Scientist: What surface does this nanobody cover on its target, the archaeal 50S ribosomal protein L30?

The target sequence is: MYAVIRIRGTVSVKPDTRKTLEYLNLRRANNLSIWPETNQFKKAIKKIEPMVTFGKIDEETLTKLIEKRGKMIEGKLDTKKIVAELKNGKSANEVGLVNCFTLSPPKKGFERKGVKKPYNLGGAYGDRKEKINELIMRMI

The starting nanobody is: QVQLVESGGGLVQAGGSLRLSCAASGFTIEYPDSAWYRQAPGKEREWVAAIYGYTGITKYADSVKGRFTISRDNAKNTVYLQMNSLKPEDTAVYYCYVADDDEYWGQGTQVTVSA

Modelled complex:
């Protein structure tokens, strides 16, 4: 299960990049969505990598995210049940969870080199692996 | 600015049909999740149908399965609820709901089904 956070605005976004961001429910900065690790997801994330940061979300962070920001399109919000079903491989759609979480800007900001540099070079964008969990906790 | 405007409600006899529309502005309805809810007098608001984001998968409450169809027209930026074989129990205010980065509700449209 990957969490993807949009960290850059819409200025000068190419049409294909914008369409991919919308497909992944990342319409605005500080939106988060969750996705299974599929080949389709891997292809989509490469198209938008400079606009997002992402990594594998752990159970503790997923539970807190849903607890604080979860919205249901159908049914009742039951955080424990939803987390268990998502861990069993069900999608957000299958459990009636809205797959867009509106987050606050991160406490203490993003990485020092800013949102236009990759994470491995001291910036904010791209794959931050398990460090996505720390970032999410600063944004919920 | 996001706006949802419902239309198509009214008075209809049991067994009849209505089509509700929810016209959206300020965003594209193709990608966010959309739903219809309803609230009958003296009851809590209840979920009726949903159409999920890009996939277009639809789901329905048991009470409306086989009678109601949710759909969308991306060119018109509109979500629809086709209601067939209407029953007096379907009498309610029907609300359009869209969930993306925030939650948006329409003002509601009254549907009244007479015996």
């Amino acid at each position: 299960m990957y969490a993807v956070i949009r960290i850059r605005g819409t200025v000068s976004v190419k049409p294909d990049t914008r369409k991919t961001l919308e497909y992944l429910n990342l319409r605005r900065a500080n939106n988060l969505s969750i996705w299974p690790e599929t080949n389709q997801f891997k292809k989509a994330i490469k198209k938008i990598e400079p606009m997002v940061t992402f990594g594998k979300i752990d159970e503790e962070t997923l539970t807190k995210l849903i607890e604080k920001r979860g919205k249901m399109i159908e049914g009742k919000l039951d955080t424990k049940k939803i987390v268990a079903e998502l861990k069993n491989g069900k999608s957000a759609n299958e459990v009636g969870l809205v797959n867009c979480f509106t987050l606050s800007p991160p406490k203490k900001g993003f990485e020092r080199k800013g949102v236009k540099k990759p994470y491995n070079l001291g910036g904010a964008y791209g794959d931050r692996k398990e460090k996505i969990n720390e970032l999410i906790m600063r944004m919920i | 600015q996001v706006q949802l405007v419902e239309s198509g409600g009214g008075l209809v006899q049991a067994g009849g049909s209505l089509r509700l529309s929810c016209a959206a502005s300020g965003f594209t309805i193709e990608y966010p999740d959309s739903a219809w809810y309803r609230q009958a007098p003296g009851k809590e608001r209840e979920w009726v149908a949903a159409i999920y984001g890009y996939t277009g998968i639809t789901k329905y409450a048991d009470s409306v399965k086989g009678r109601f169809t949710i759909s969308r027209d991306n060119a018109k930026n509109t979500v629809y609820l086709q209601m067939n074989s209407l029953k007096p129990e379907d009498t309610a205010v029907y609300y359009c709901y869209v969930a993306d980065d925030d939650e948006y509700w329409g003002q509601g449209t009254q549907v009244t089904v007479s015996a």

Colleague: It covers several loops and the helices beside them. The target's hydrophobic Ile73 meets the binder's CDR loops and framework, with the target's Glu74, Asn93 and Val98 nearby. CDR1 reaches the target's Glu22 and Tyr23, while acidic CDR3 faces its Arg28 and Lys71. Numbering is sequential along each chain and follows no antibody scheme. All structures and effects of substitutions here are computed, not measured.

Scientist: What does changing the binder's Tyr54 to Ser, in CDR2, do to binding?

Colleague: Predicted binding is about unchanged. Both side chains rest against the target's Tyr23, which suggests that the large ring is dispensable in this setting. The starting design remains the baseline, the best so far on which each variant is built.

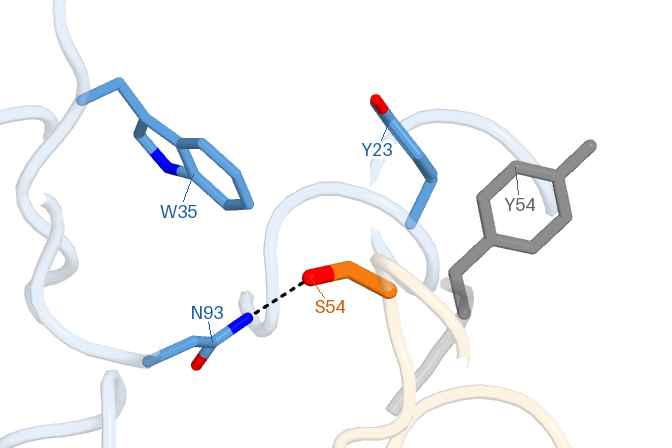
Tyr54 to Ser, with the old side chain gray, the new one orange and the target's Tyr23, Trp35 and Asn93 blue. Each close-up shows one of several predicted models, with close polar atoms joined by dashes; the discussion ignores those that don't recur across predictions.

Scientist: Is it bad news to combine Tyr52 to Asn with Tyr54 to Trp in the binder's CDR2?

Colleague: Yes, predicted binding is weaker, so neither is kept. Tyr52 lies against the target's Ile73 and Asn93 and hydrogen bonds to Glu74, while Tyr54 meets the target's Tyr23. The variant cannot be placed reliably, so its contacts are unknown, and neither substitution can be blamed alone.

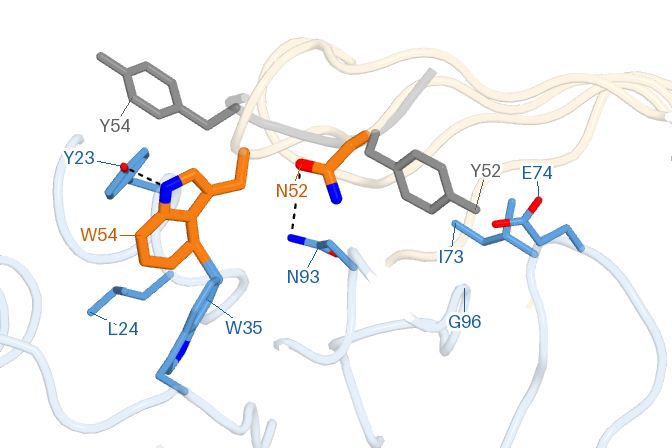
Tyr52 to Asn and Tyr54 to Trp, with the target's Tyr23, Ile73, Glu74 and Asn93.

Scientist: Could Tyr97 to Trp, in the binder's CDR3, weaken the interaction?

Colleague: Yes, it is predicted to, and Tyr97 stays. The tyrosine sits against the target's Ile73. The larger indole may not fit there, though without a dependable model of the variant complex that is only an inference.

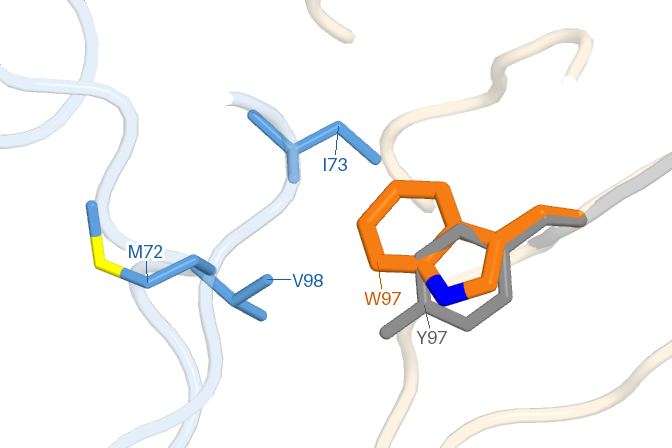
Tyr97 to Trp, laid onto the earlier design's pose, with the target's Met72, Ile73 and Val98.

Scientist: What follows from Asp101 to Thr in the same loop?

Colleague: Expected binding is about the same, so the baseline stands. Aspartate forms a salt bridge with the target's Arg28 and a backbone hydrogen bond to its Thr102. Threonine loses the bridge but retains contact with both, adding a hydrogen bond to the target's Asn31 and a backbone one to its Lys71. The binder's Asp102 takes over the bridge to Arg28, which may compensate.

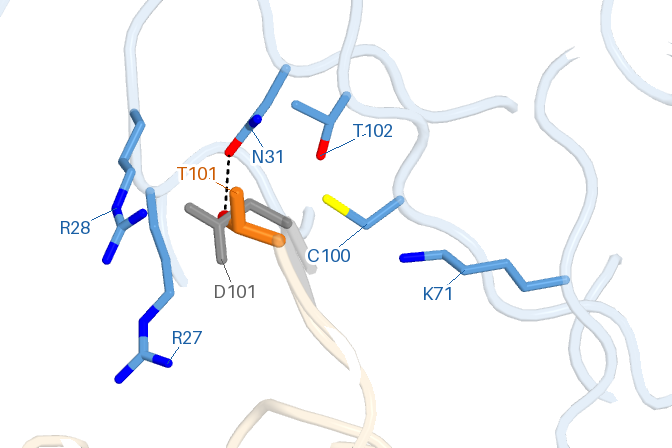
Asp101 to Thr, with the target's Arg28, Asn31, Lys71 and Thr102.

Scientist: Is the binder's Tyr52 to Arg bad news?

Colleague: Neither good nor bad in the prediction, and it is not carried forward. Arginine still lies along the target's Ile73 and Asn93. It trades the hydrogen bond to Glu74 for bonds to Asn93 and the backbone of the target's Ala92 and Leu97. Elsewhere, the binder's Tyr31 loses the target's Tyr23 and gains Arg27, and the binder's Glu44 forms a salt bridge with the target's Lys76. These gains and losses seem to cancel.

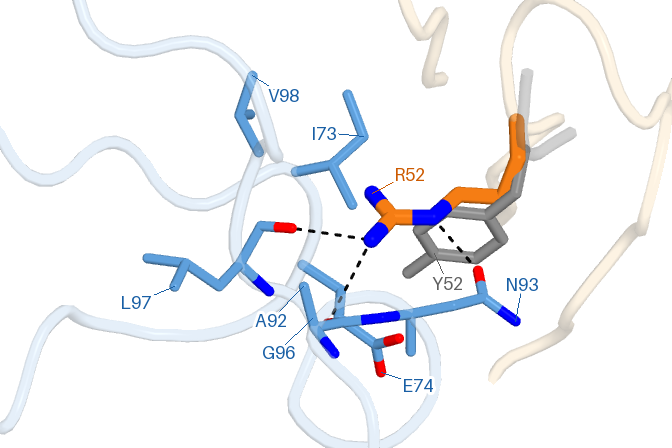
Tyr52 to Arg, with the target's Ile73, Glu74, Ala92, Asn93 and Leu97.

Scientist: Could Phe27 to Leu in the binder's CDR1, together with Glu103 to Gln in CDR3, weaken the interaction?

Colleague: Unlikely; the pair is predicted to strengthen it, and both enter the baseline. Phe27 only grazes the target's Arg27, and leucine has no consistent contact with the target. Glutamine rests on the target's Lys71 as glutamate does, but without the negative charge. These contacts do not explain the gain, and neither substitution can take sole credit.

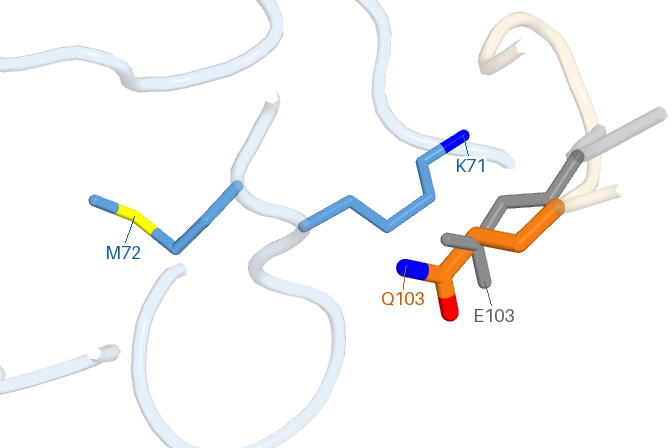
Glu103 to Gln, with the target's Lys71 and Met72.

Scientist: What consequence does Ala50 to Met have, in the binder's CDR2?

Colleague: Predicted binding becomes far weaker, so alanine stays. Its methyl group just reaches the target's Ile73, whereas the variant has no trustworthy placement. Methionine is chemically compatible with isoleucine, so a lack of room is the likelier problem.

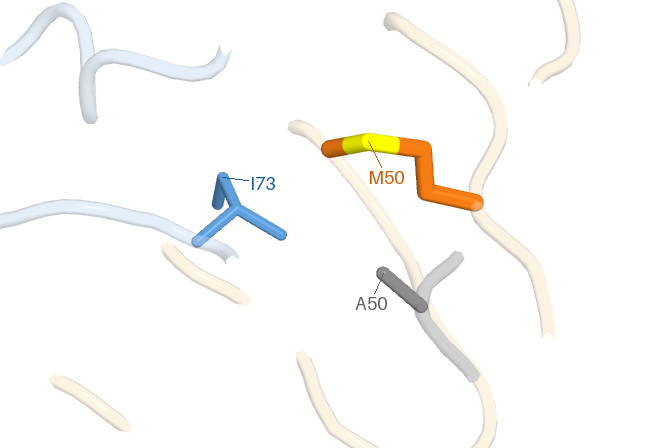
Ala50 to Met, with the target's Ile73.

Scientist: Does Asp102 to Leu, in the binder's CDR3, spell trouble?

Colleague: No, computed binding hardly moves, and the baseline is unchanged. Either residue only brushes the target's Lys71, so leucine probably finds little surface to bury.

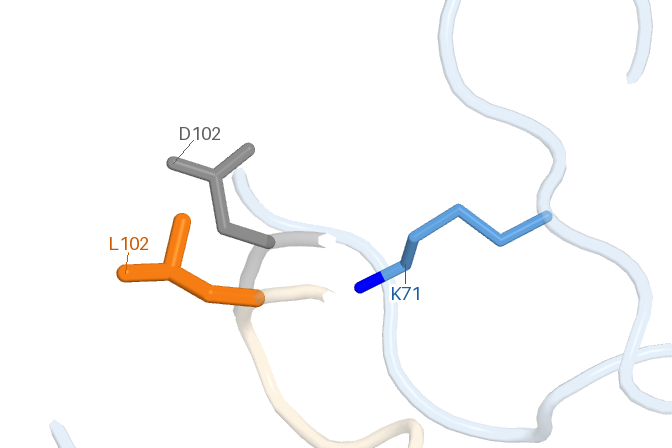
Asp102 to Leu, with the target's Lys71.

Scientist: Might Asp33 to Phe, in the binder's CDR1, loosen the interaction?

Colleague: Yes, the predicted loss is large, and Asp33 is retained. The short aspartate sits against the target's Ile73. A hydrophobic ring might seem a better partner, but the variant finds no convincing arrangement on the target. Excess bulk is a plausible cause, as is the loss of the carboxylate.

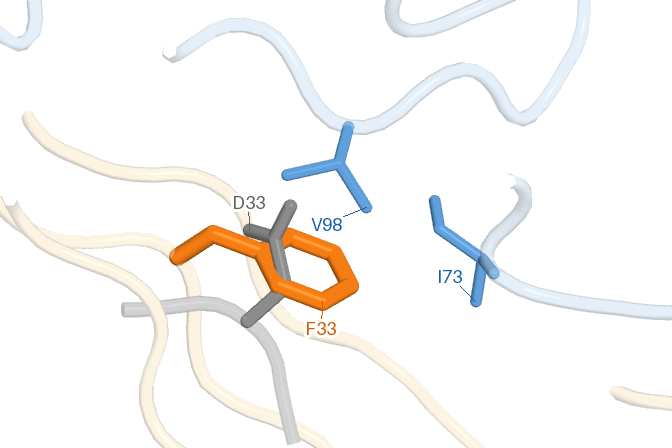
Asp33 to Phe, with the target's Ile73 and Val98.

Scientist: How does the binder's Tyr54 to Ile affect binding?

Colleague: It is expected to stay similar, so the baseline keeps tyrosine. Isoleucine maintains the contact with the target's Tyr23, and the binder's Tyr52 gains a hydrogen bond to the backbone of the target's Asn93. As with serine, this contact appears not to require a ring.

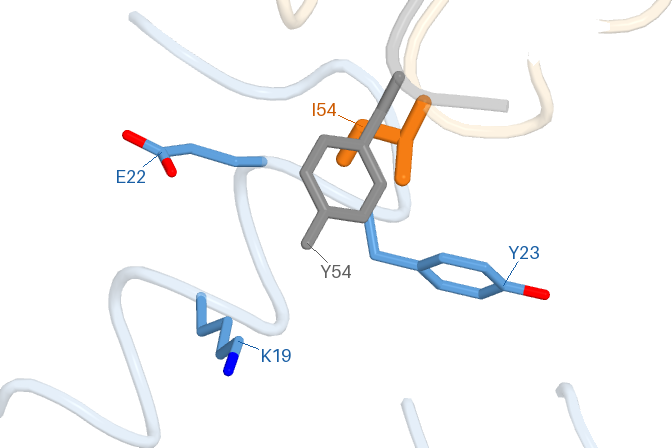
Tyr54 to Ile, with the target's Lys19, Glu22 and Tyr23.

Scientist: Is Asp100 to Thr, in the binder's CDR3, bad news?

Colleague: No, it is good news for predicted binding, and it joins the baseline. Going into this change, Asp100 has a salt bridge with the target's Arg27 and a backbone hydrogen bond to its Lys71. Threonine merely skims the target's Arg27, Val98 and Cys100. Hydrogen bonds involving backbone are also lost from the binder's Tyr97 and Asp101 to the target's Met72 and Lys71, respectively, while the binder's Gly26 gains one to Arg27. The loops may settle more comfortably without this charge, but the contacts alone do not account for the improvement.

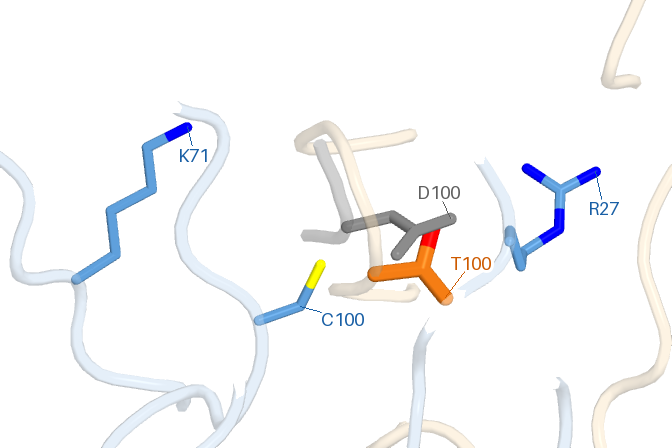
Asp100 to Thr, with the target's Arg27, Lys71 and Cys100.

Scientist: Could the binder's Tyr52 to Thr weaken the interaction?

Colleague: Unlikely; it is predicted to strengthen it greatly, and this variant becomes the baseline. Tyrosine touches the target's Ile73 and Asn93, and threonine keeps only Asn93. The new contacts arise elsewhere. The binder's Thr28 makes a backbone hydrogen bond to the target's Glu22, and the binder's Tyr54 hydrogen bonds to the target's Asn25 and the backbone of Tyr23.

A compact residue may let these neighbours seat better than tyrosine or arginine allows. Asparagine is small too, but it comes paired with Trp54 on an earlier baseline, so that variant is no clean test of size.

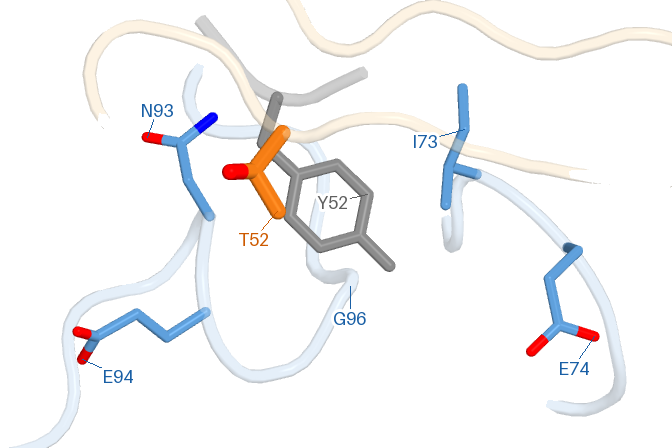
Tyr52 to Thr, with the target's Ile73, Glu74 and Asn93.

Scientist: What happens with Asp33 to Glu plus Ser34 to Asp, in the binder's CDR1?

Colleague: Modelled binding becomes much weaker, and both are dropped. In the baseline, Asp33 lies against the target's Ile73 and hydrogen bonds to its Asn93, while Ser34 makes glancing contact with Ile73. The variant's position is too uncertain to assign contacts. A longer side chain or an extra charge beside isoleucine could be costly, but the two effects cannot be separated.

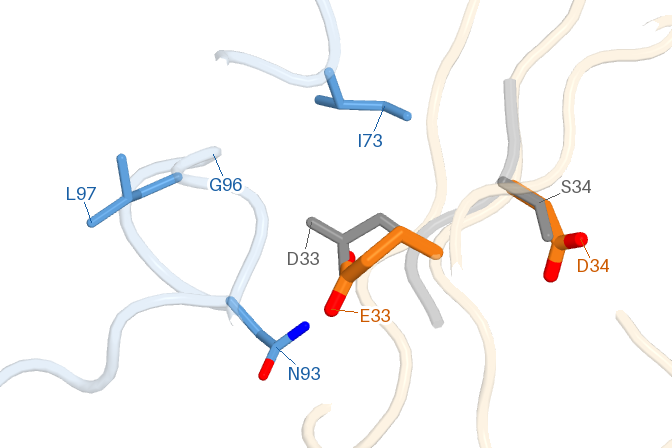
Asp33 to Glu and Ser34 to Asp, laid onto the earlier design's pose, with the target's Ile73 and Asn93.

Scientist: Is the binder's Asp101 to Glu bad for binding?

Colleague: No, the prediction is about level, and aspartate stays. Asp101 now forms salt bridges with the target's Arg27 and Arg28. Glutamate keeps the bridge to Arg27 and the backbone hydrogen bond to the target's Thr102, while the binder's Asp102 picks up the bridge to Arg28. Both arginines still have acidic partners, which may be why little changes.

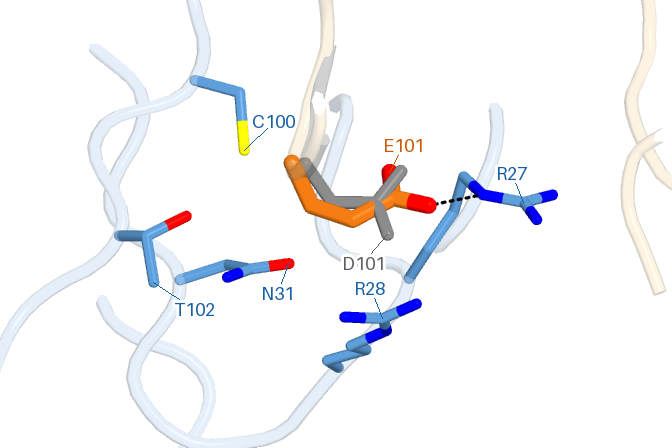
Asp101 to Glu, with the target's Arg27, Arg28 and Thr102.

Scientist: Could the binder's Asp101 to Tyr weaken the interaction?

Colleague: Yes, severely, according to the prediction, so it is not adopted. Tyrosine cannot reproduce aspartate's salt bridges to the target's Arg27 and Arg28, and no reliable complex emerges. Since neutral threonine is tolerated on the starting design, the ring's bulk may matter beyond the lost charge.

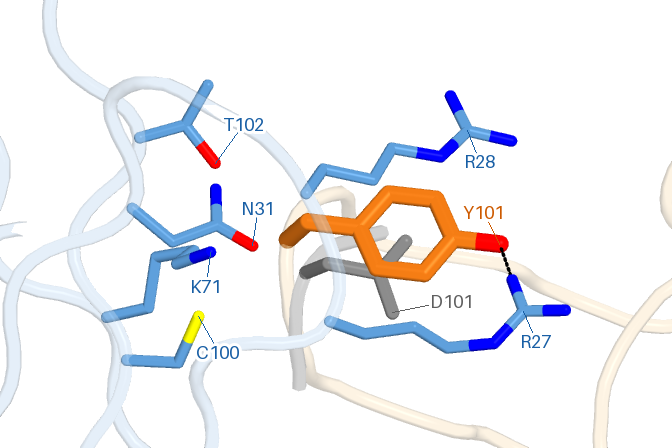
Asp101 to Tyr, with the target's Arg27, Arg28, Asn31 and Thr102.

Scientist: Which design comes out best overall?

Colleague: The one carrying Phe27 to Leu, Tyr52 to Thr, Asp100 to Thr and Glu103 to Gln. Its predicted binding is far better than the starting design's, and its interface is modelled with confidence.

Its sequence is: QVQLVESGGGLVQAGGSLRLSCAASGLTIEYPDSAWYRQAPGKEREWVAAITGYTGITKYADSVKGRFTISRDNAKNTVYLQMNSLKPEDTAVYYCYVATDDQYWGQGTQVTVSA

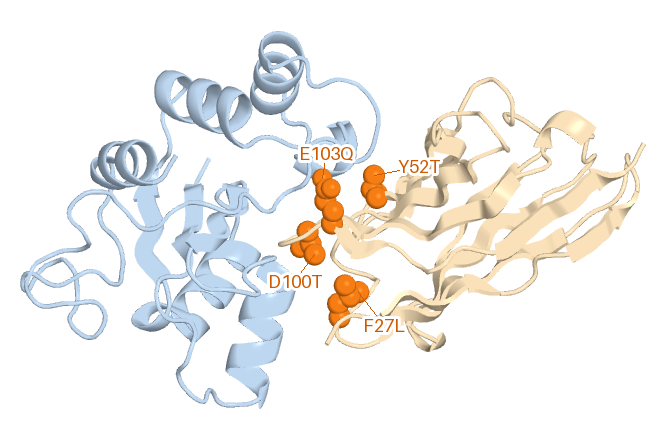
The whole final complex, with the target pale blue, the binder pale orange and the side chains that differ from the start as orange spheres.

Scientist: So what does this target want from a binder?

Colleague: The predictions favor a close fit around the target's Ile73, supplied by the binder's Asp33, Ala35, Ala50 and Tyr97, with Tyr37 hydrogen bonding to the isoleucine's backbone. Alongside, the binder's Trp47 and Ala99 cover the target's Glu74 and Val98. They also favor a compact threonine at binder position 52, against the target's Asn93, with the binder's Thr28, Tyr31 and Tyr54 engaging the target's stretch from Glu22 to Asn25. Position 54 is tolerant beside Tyr52, but that tolerance is untested beside Thr52.

In CDR3, they favor threonine over aspartate at 100, and accept either aspartate or glutamate at 101, facing the target's Arg27 and Arg28. The binder's Leu27 and Gln103 are supported only as a pair. The changes they argue against are larger side chains at binder positions 33, 50 and 97, tyrosine at 101, and the combinations of Asn52 with Trp54 and Glu33 with Asp34.